Nanobody mutations against the hydrolase YfiT

The starting design is a 117-residue nanobody that sits on YfiT, a metal-dependent hydrolase from Acidobacteriota, mainly through CDR2 and CDR3. Every structure and effect on binding here is a model's best guess, not a measurement.

Target sequence: MPETAQQYIQRILSHAEGLDGLTLLAETPSRLESLLRATSADRWRTRPAPERWSAGEVLAHLADSEIVTGWRVRSILATDGVPLQPFDQDVWAEAFRYGEIDPAESLATFSAARASLLSLLRRVDPSRRQHHGLHAERGKEFIEHLIQLYAGHDLNHLKQIEALVAS

Starting design: EVQLVESGGGLVQPGGSLRLSCVGSGRIFSITSMGWYRQAPGQEPEFLARITRSGSTKYADSVKGRFTISRDLAKSTVYLQMDYLKPEDTAVYYCNALDHDFDFDAWGQGTQVTVSS

Here is the predicted structure of the unmutated complex.
Amino acid sequence: MPETAQQYIQRILSHAEGLDGLTLLAETPSRLESLLRATSADRWRTRPAPERWSAGEVLAHLADSEIVTGWRVRSILATDGVPLQPFDQDVWAEAFRYGEIDPAESLATFSAARASLLSLLRRVDPSRRQHHGLHAERGKEFIEHLIQLYAGHDLNHLKQIEALVAS
Amino acid sequence: EVQLVESGGGLVQPGGSLRLSCVGSGRIFSITSMGWYRQAPGQEPEFLARITRSGSTKYADSVKGRFTISRDLAKSTVYLQMDYLKPEDTAVYYCNALDHDFDFDAWGQGTQVTVSS
Repeated sequence: MPETAQQYIQRILSHAEGLDGLTLLAETPSRLESLLRATSADRWRTRPAPERWSAGEVLAHLADSEIVTGWRVRSILATDGVPLQPFDQDVWAEAFRYGEIDPAESLATFSAARASLLSLLRRVDPSRRQHHGLHAERGKEFIEHLIQLYAGHDLNHLKQIEALVAS
Repeated sequence: EVQLVESGGGLVQPGGSLRLSCVGSGRIFSITSMGWYRQAPGQEPEFLARITRSGSTKYADSVKGRFTISRDLAKSTVYLQMDYLKPEDTAVYYCNALDHDFDFDAWGQGTQVTVSS
């Protein structure tokens, strides 16, 4: 039977089980920076197989996803129950030519967007953190749930990038 | 766990057509990108076509205009329609599911396509 969106979400959440999501989110930029400083540009550009993303492409995806996340979280915090538009990450990777983006540019974008997101989440009235969005594919998405989901997503991609660049 | 089963291969004359099917089951099929590759003996695998969850498609130049990828999400199936087949299309054809969020891909067992008079 096909895996449901909820089963997919649980697999992502498992990476952050028992850990504080906000703390993990705050740590991701420095961990990515350390990997970028420690490895050569060639390793960031190399795909492990045809159509599999290189580390540079994964980092570009993280940067663009963080821009989307910033908009989604703001929309939810401002208004309870808002619909959230999905995006096609494969279309974006192709259309925006992720393989050609300098990983340092992607890291700068990701780090700035993440800092802004964390500042916002820490500043808003706690009652707004009880709000939810409506994702067409994943259903209701509550802010506290999203914090843990994004933390698990970070850890998943950190493992992926580490494997691609450290060899 | 994603499991992929290809079917529809066989022997066909040059200029003929075949439709390959790939039935997917298990985790996240409905949200994965699906593709077709082929490999002839002694050759590296060749990318042919990919369809994203939203239905966007990409084709290798060698097959553009002759091959068409499509999917039926309700049946968890992806198709490759192959028209105007040539002897150089002879290969084992593989279905692939890819989800880079989980650093995940799955492959089918392959189906033989032979184009010969």

Numbering is sequential along each chain, with no antibody scheme. In the binder's CDR2, T52 and S54 hydrogen-bond to target D88. In CDR3, D101 reaches target H61, H153 and H157, while F102 rests against target Y8 and R11. Framework residues cover target E51. Mutations are always in the binder, and each variant is compared with its parent, the best design so far.

After I28A and S54A, predicted affinity is reduced. I28 in CDR1 touched target E3, and S54 bonded to target D88. Alanine shortens the first and removes the hydroxyl of the second, and the model can no longer place the binder reliably.

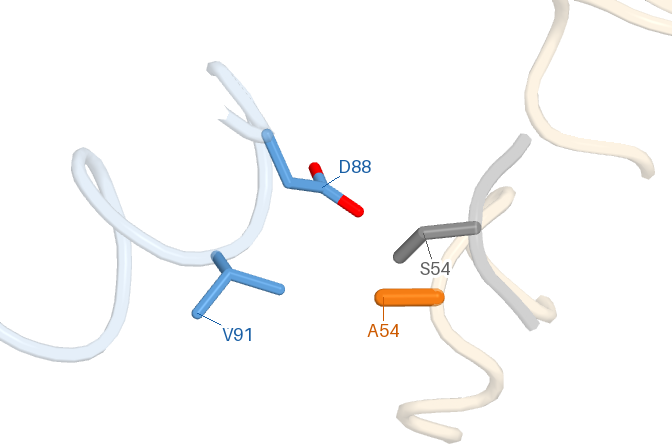
S54A beside target D88 and V91, with the old side chain gray, the new one orange and target residues blue. These views use one predicted model apiece and draw its polar contacts as dashes; the text counts only contacts that most of the models share.

The variant with R53G and S54N shows a predicted loss in affinity. Glycine cannot make R53's salt bridge to target E137, and asparagine may fit target D88 less well than serine. No dependable pose emerges to separate the two effects.

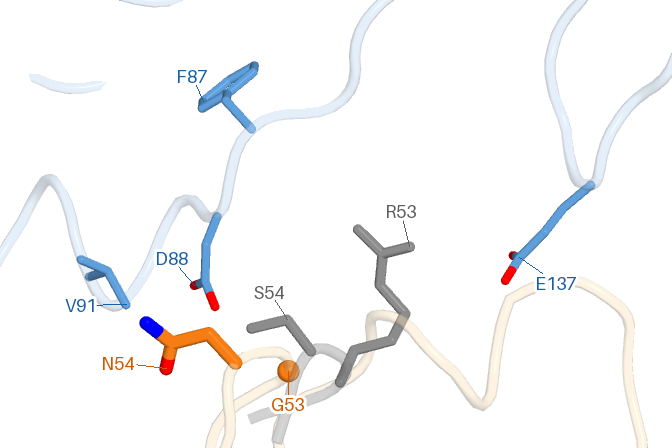
S54N and R53G with target F87, D88, V91 and E137.

The binder bearing G26D and D101G is predicted to engage the target more tightly, and becomes the parent. Position 26 in CDR1 gives up a marginal touch on target P2. G101 loses the side-chain bonds to the histidines but bonds through its backbone to target N156 and H157, and binder K58 settles against target E51. The contacts do not clearly explain the gain.

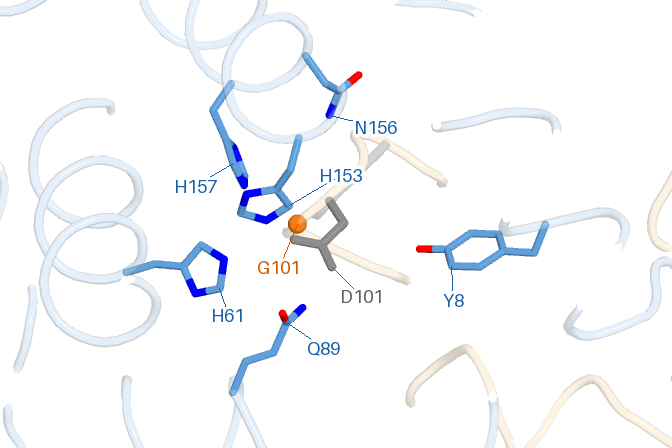
D101G with target Y8, H61, Q89, H153, N156 and H157.

With S54R and H100M, the modelled hold on the target is far looser. H100 in CDR3 lay against target W53, with a backbone bond to Q160. The pose becomes uncertain, perhaps because arginine is too long for the serine's place beside target D88, or because methionine is a poor substitute for the ring.

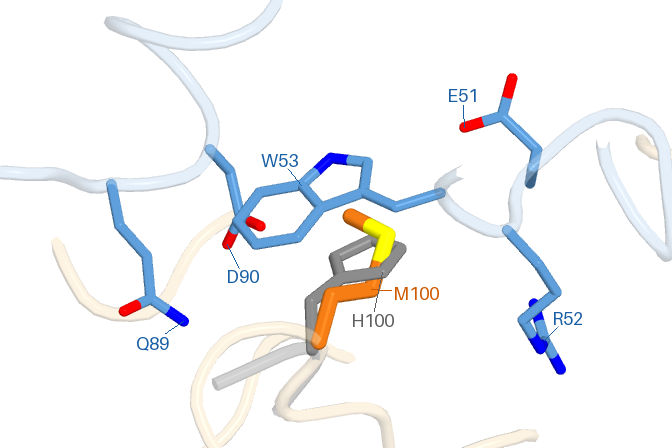
H100M with target E51, R52, W53, Q89 and D90.

Carrying G101D and D103N, the binder is expected to bind better, and both mutations are kept. The restored aspartate bonds to target H61 and H153 while retaining the backbone bonds. N103, like D103 in the parent, only grazes the target. Binder S33 gains a hydrogen bond to target D90, and binder R50 a salt bridge to target E94. Since removing and restoring D101 each accompany a gain, its own contribution is unsettled.

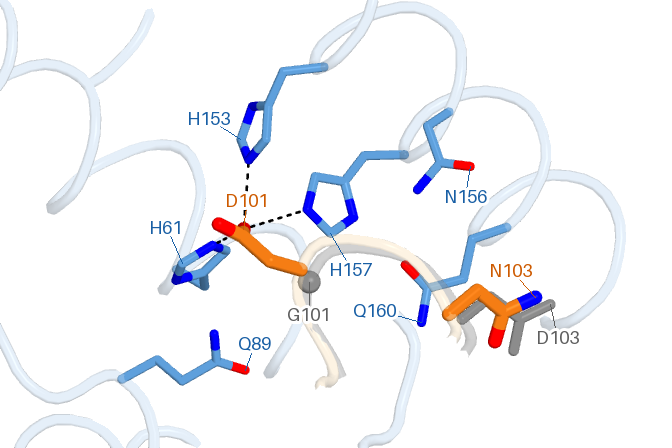
G101D and D103N with target H61, Q89, H153, N156, H157 and Q160.

Computed affinity after D99T and D101N falls sharply. These CDR3 aspartates bonded to target Q89 and to the target histidines, respectively. Both replacements are polar but neutral, and the binder has no reliable placement. Charge may matter, though the earlier glycine shows that 101 need not always be acidic.

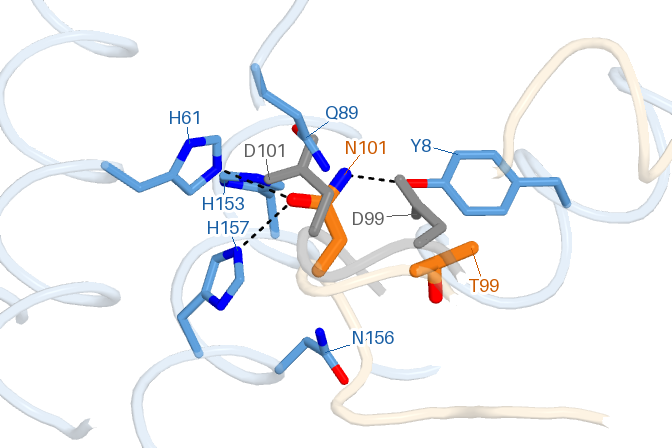
D101N and D99T with target Y8, H61, Q89, H153, N156 and H157.

The combination R27K, S33Q, L98I and D101I gives a large predicted loss. R27 brushed target T4, S33 bonded to target D90, and L98 leaned on target R52. Isoleucine at 101 offers the histidines no side-chain hydrogen bond, but with the pose unresolved, any of the four could be responsible.

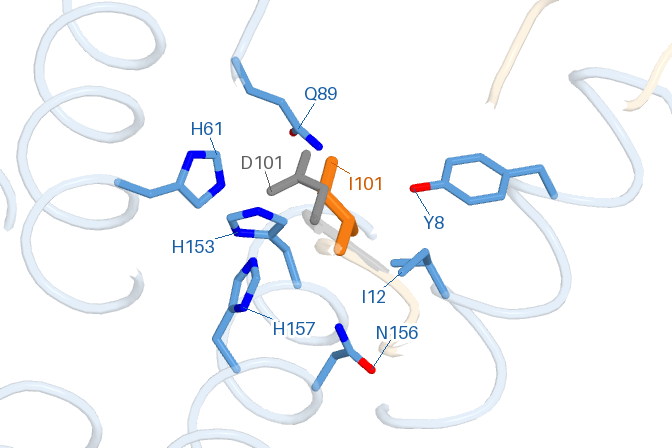
D101I with target Y8, I12, H61, Q89, H153, N156 and H157.

With S33Y and N96Y, the binder is predicted to engage far less tightly. Y33 lies against target D90 without the serine's hydrogen bond. Y96, at the base of CDR3, drops the bond to target R52 and only skims E51. Binder K58 also loses its salt bridge to target E51, suggesting that the two rings disturb the polar network.

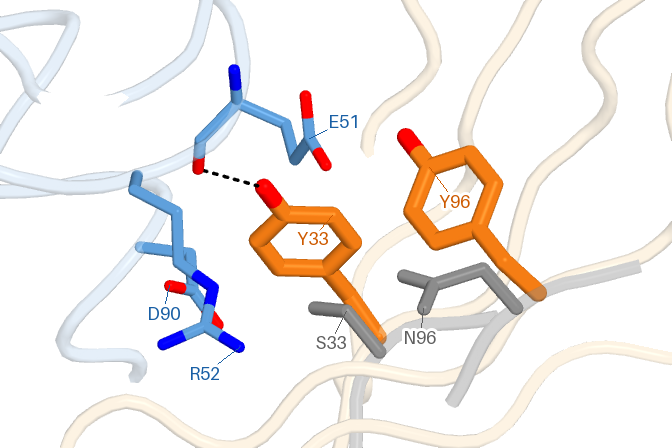
S33Y and N96Y with target E51, R52 and D90.

Judged against the parent, the variant with T52S, R53D, N96I and F102R has a firmer modelled hold, and all four carry forward. The pose shifts. F102 lay on target Y8 and I12, whereas R102 forms salt bridges with target E51 and D90, bonds to the backbones of E51 and W53, and rests against W53. A long, positive side chain plausibly suits this acidic patch with its aromatic wall.

S52 keeps the bond to target D88, and I96 trades a bond to target R52 for contact with E51. D53 abandons the salt bridge to target E137 and sits near the like-charged D88, a possible cost. Binder V2, I28 and I31 gain contacts with target P2, E3 and T4. No mutation is tested alone.

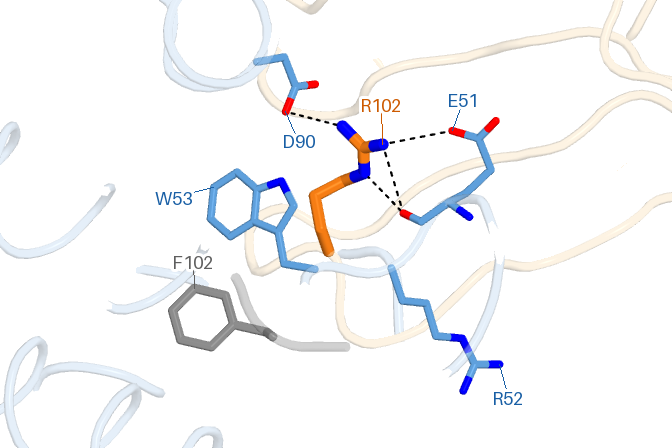
F102R with target E51, R52, W53 and D90, the old binder laid onto the new pose.

Carrying H100R and R102F, the binder is expected to bind far worse. H100 lay against target Y8 and bonded to Q89, and phenylalanine cannot make R102's salt bridges. The model finds no convincing pose, so moving the arginine two places along CDR3 does not appear to compensate.

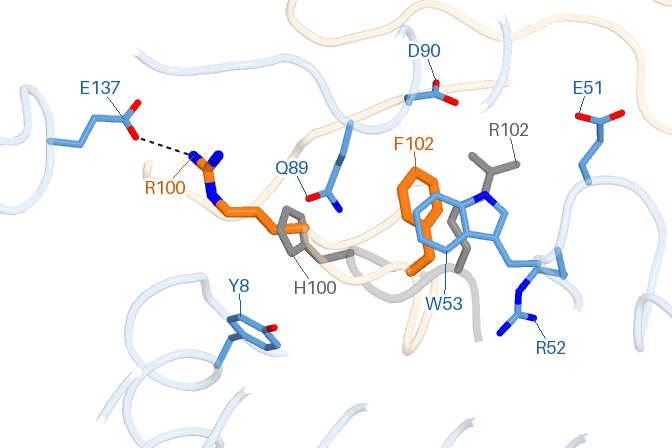
R102F and H100R with target Y8, E51, R52, W53, Q89, D90 and E137.

After L98I and R102F, predicted affinity is greatly reduced. I98 only grazes target E51, where leucine made fuller contact. The pose shifts, F102 returns to target Y8 and I12, and binder V2, I28 and I31 lose their contacts with the target's N-terminus.

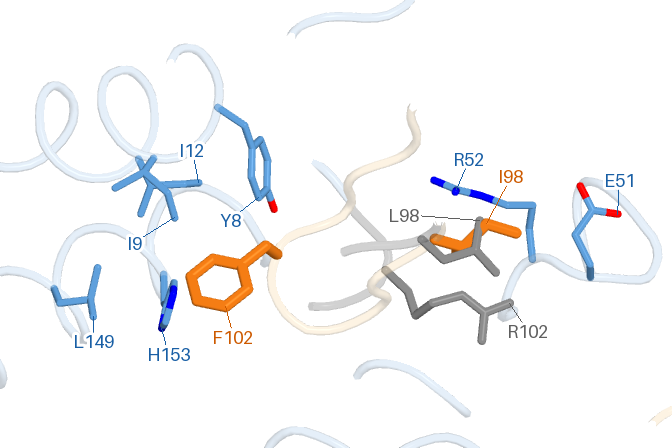
R102F and L98I with target Y8, I9, I12, E51, R52, L149 and H153, the old binder laid onto the new pose.

The variant with I28Y and R102F shows a large computed loss. Tyrosine adds bulk where I28 met target E3, the salt bridges at 102 are forfeited, and the placement is uncertain. Three different partners for R102F give the same outcome, which points to the arginine without isolating it.

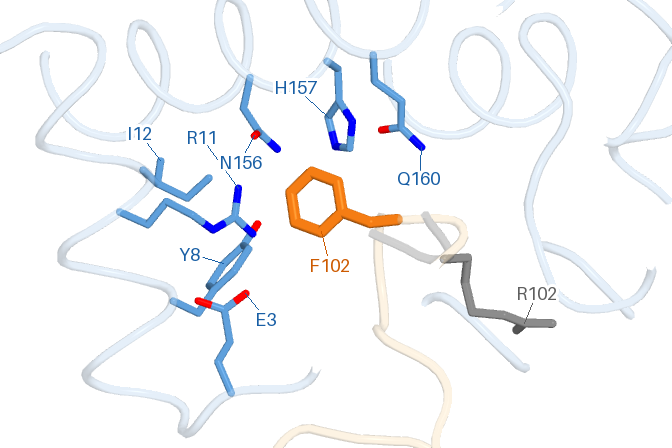
R102F with target E3, Y8, R11, I12, N156, H157 and Q160, the variant laid onto the earlier design's pose.

The binder bearing R27Q, T32R, D53Y and N103Q is predicted to engage much less tightly. Locally the changes look helpful: Q27 meets target T4, R32 bonds to the backbone of target E3, Y53 puts a neutral ring against target D88, and Q103 adds a backbone bond to target R52. However, binder I28 and I31 lose contacts with target E3, T4 and Y8, which may outweigh those additions.

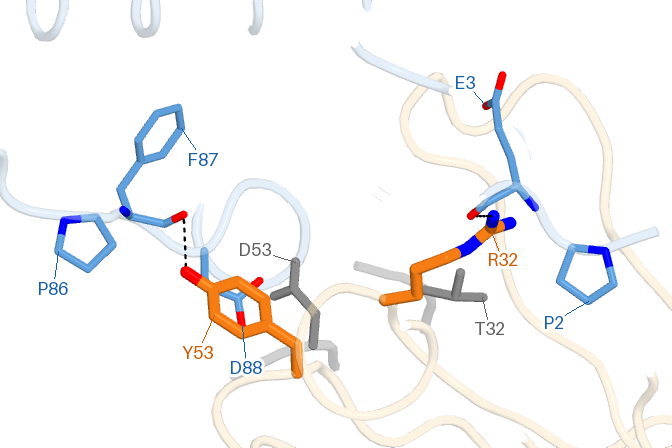
D53Y and T32R with target P2, E3, P86, F87 and D88.

With I31T, I96R, A97V and R102K, the modelled hold is far looser, and no trustworthy pose remains. I31 covered target T4, A5 and Y8, I96 touched target E51, and A97 touched target P2. Lysine keeps the charge at 102 but lacks arginine's flat, multiply bonding head, though the other three mutations could equally explain the result.

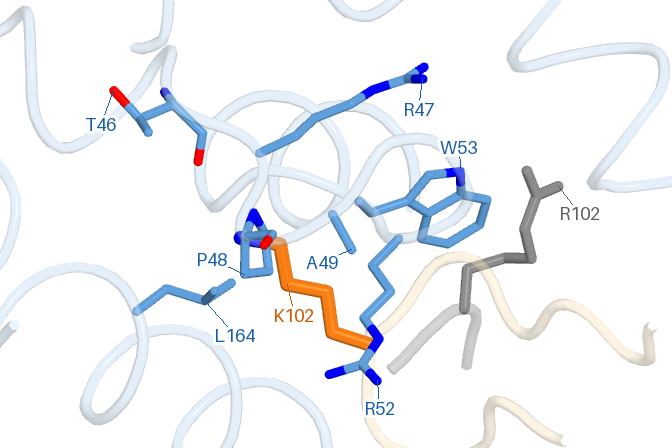
R102K with target T46, R47, P48, A49, R52, W53 and L164, the variant laid onto the earlier design's pose.

Carrying I28V and L98F, the binder is expected to bind much worse. V28 meets target P2 instead of E3. F98 still touches target E51, but binder Y37 loses its bond to that residue, possibly crowded out by the ring. Binder I31 leaves target Y8, and binder K58 approaches the like-charged target R47.

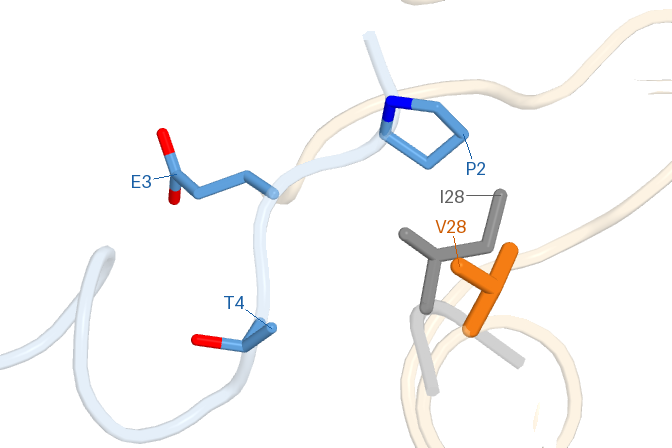
I28V with target P2, E3 and T4.

Predicted affinity after D53H and D105W drops steeply. H53 rests on target D88 and removes the like-charge pairing, but W105 in CDR3 merely lies against target R52 where aspartate made a salt bridge. Binder I28, I31 and Y37 also lose interactions with target E3, Y8 and E51, so any relief at 53 seems outweighed.

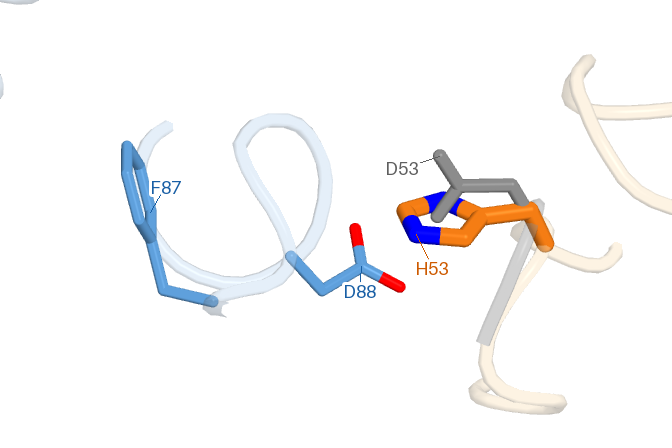
D53H with target F87 and D88.

The variant with R27L, T32S, A97Y and N103S shows essentially no predicted change, and the parent stays. Positions 27 and 32 had only glancing contacts, Y97 touches target P2 as alanine did, and S103 loosens the contact with target Q160. Binder I28 and I31 lose target E3 and T4 without evident cost, so those contacts alone are unlikely to explain the earlier losses.

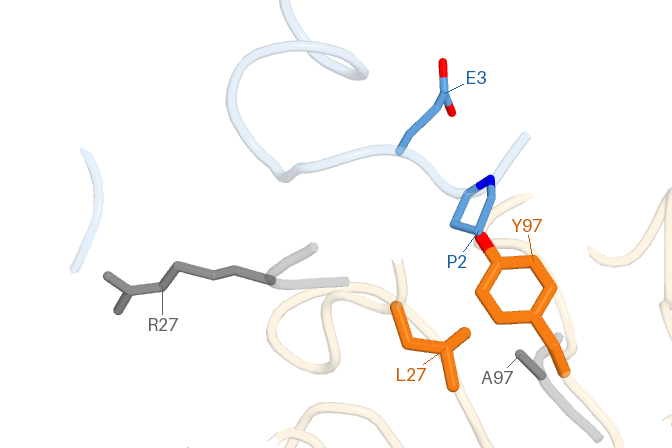
A97Y and R27L with target P2 and E3.

The best design overall differs from the start by G26D, T52S, R53D, N96I, F102R and D103N. It is predicted to bind far better, with a confidently modelled interface.

Final design: EVQLVESGGGLVQPGGSLRLSCVGSDRIFSITSMGWYRQAPGQEPEFLARISDSGSTKYADSVKGRFTISRDLAKSTVYLQMDYLKPEDTAVYYCIALDHDRNFDAWGQGTQVTVSS

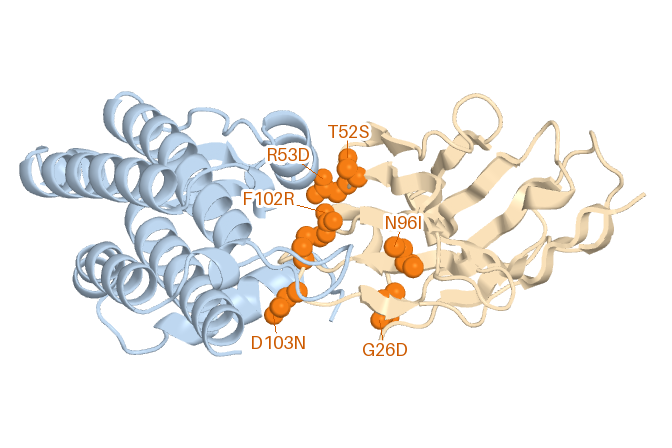
The final complex, with the target pale blue, the binder pale orange and side chains that differ from the start as orange spheres.

The predictions favor a binder that answers the target's acidic patch with positive charge: R102 between target E51 and D90 and against W53, supported by binder R50 and K58 at target E94. They favor small hydroxyl side chains at binder 33, 52 and 54 for target D90 and D88, and aspartates at 101 and 105 for target R11 and R52. Binder H100 against target Y8 and Q89, I31 against target Y8, and L98 and Y37 at target E51 complete the interface. Positions 27, 32, 97 and 103 look more tolerant, depending on the substitution.

The changes to avoid, on these predictions, are replacing R102 or S54, putting aromatic bulk at 33, 96 or 98, and trading the salt bridge at 105 for a ring. Because every variant combines mutations, these preferences are inferences from the overall pattern.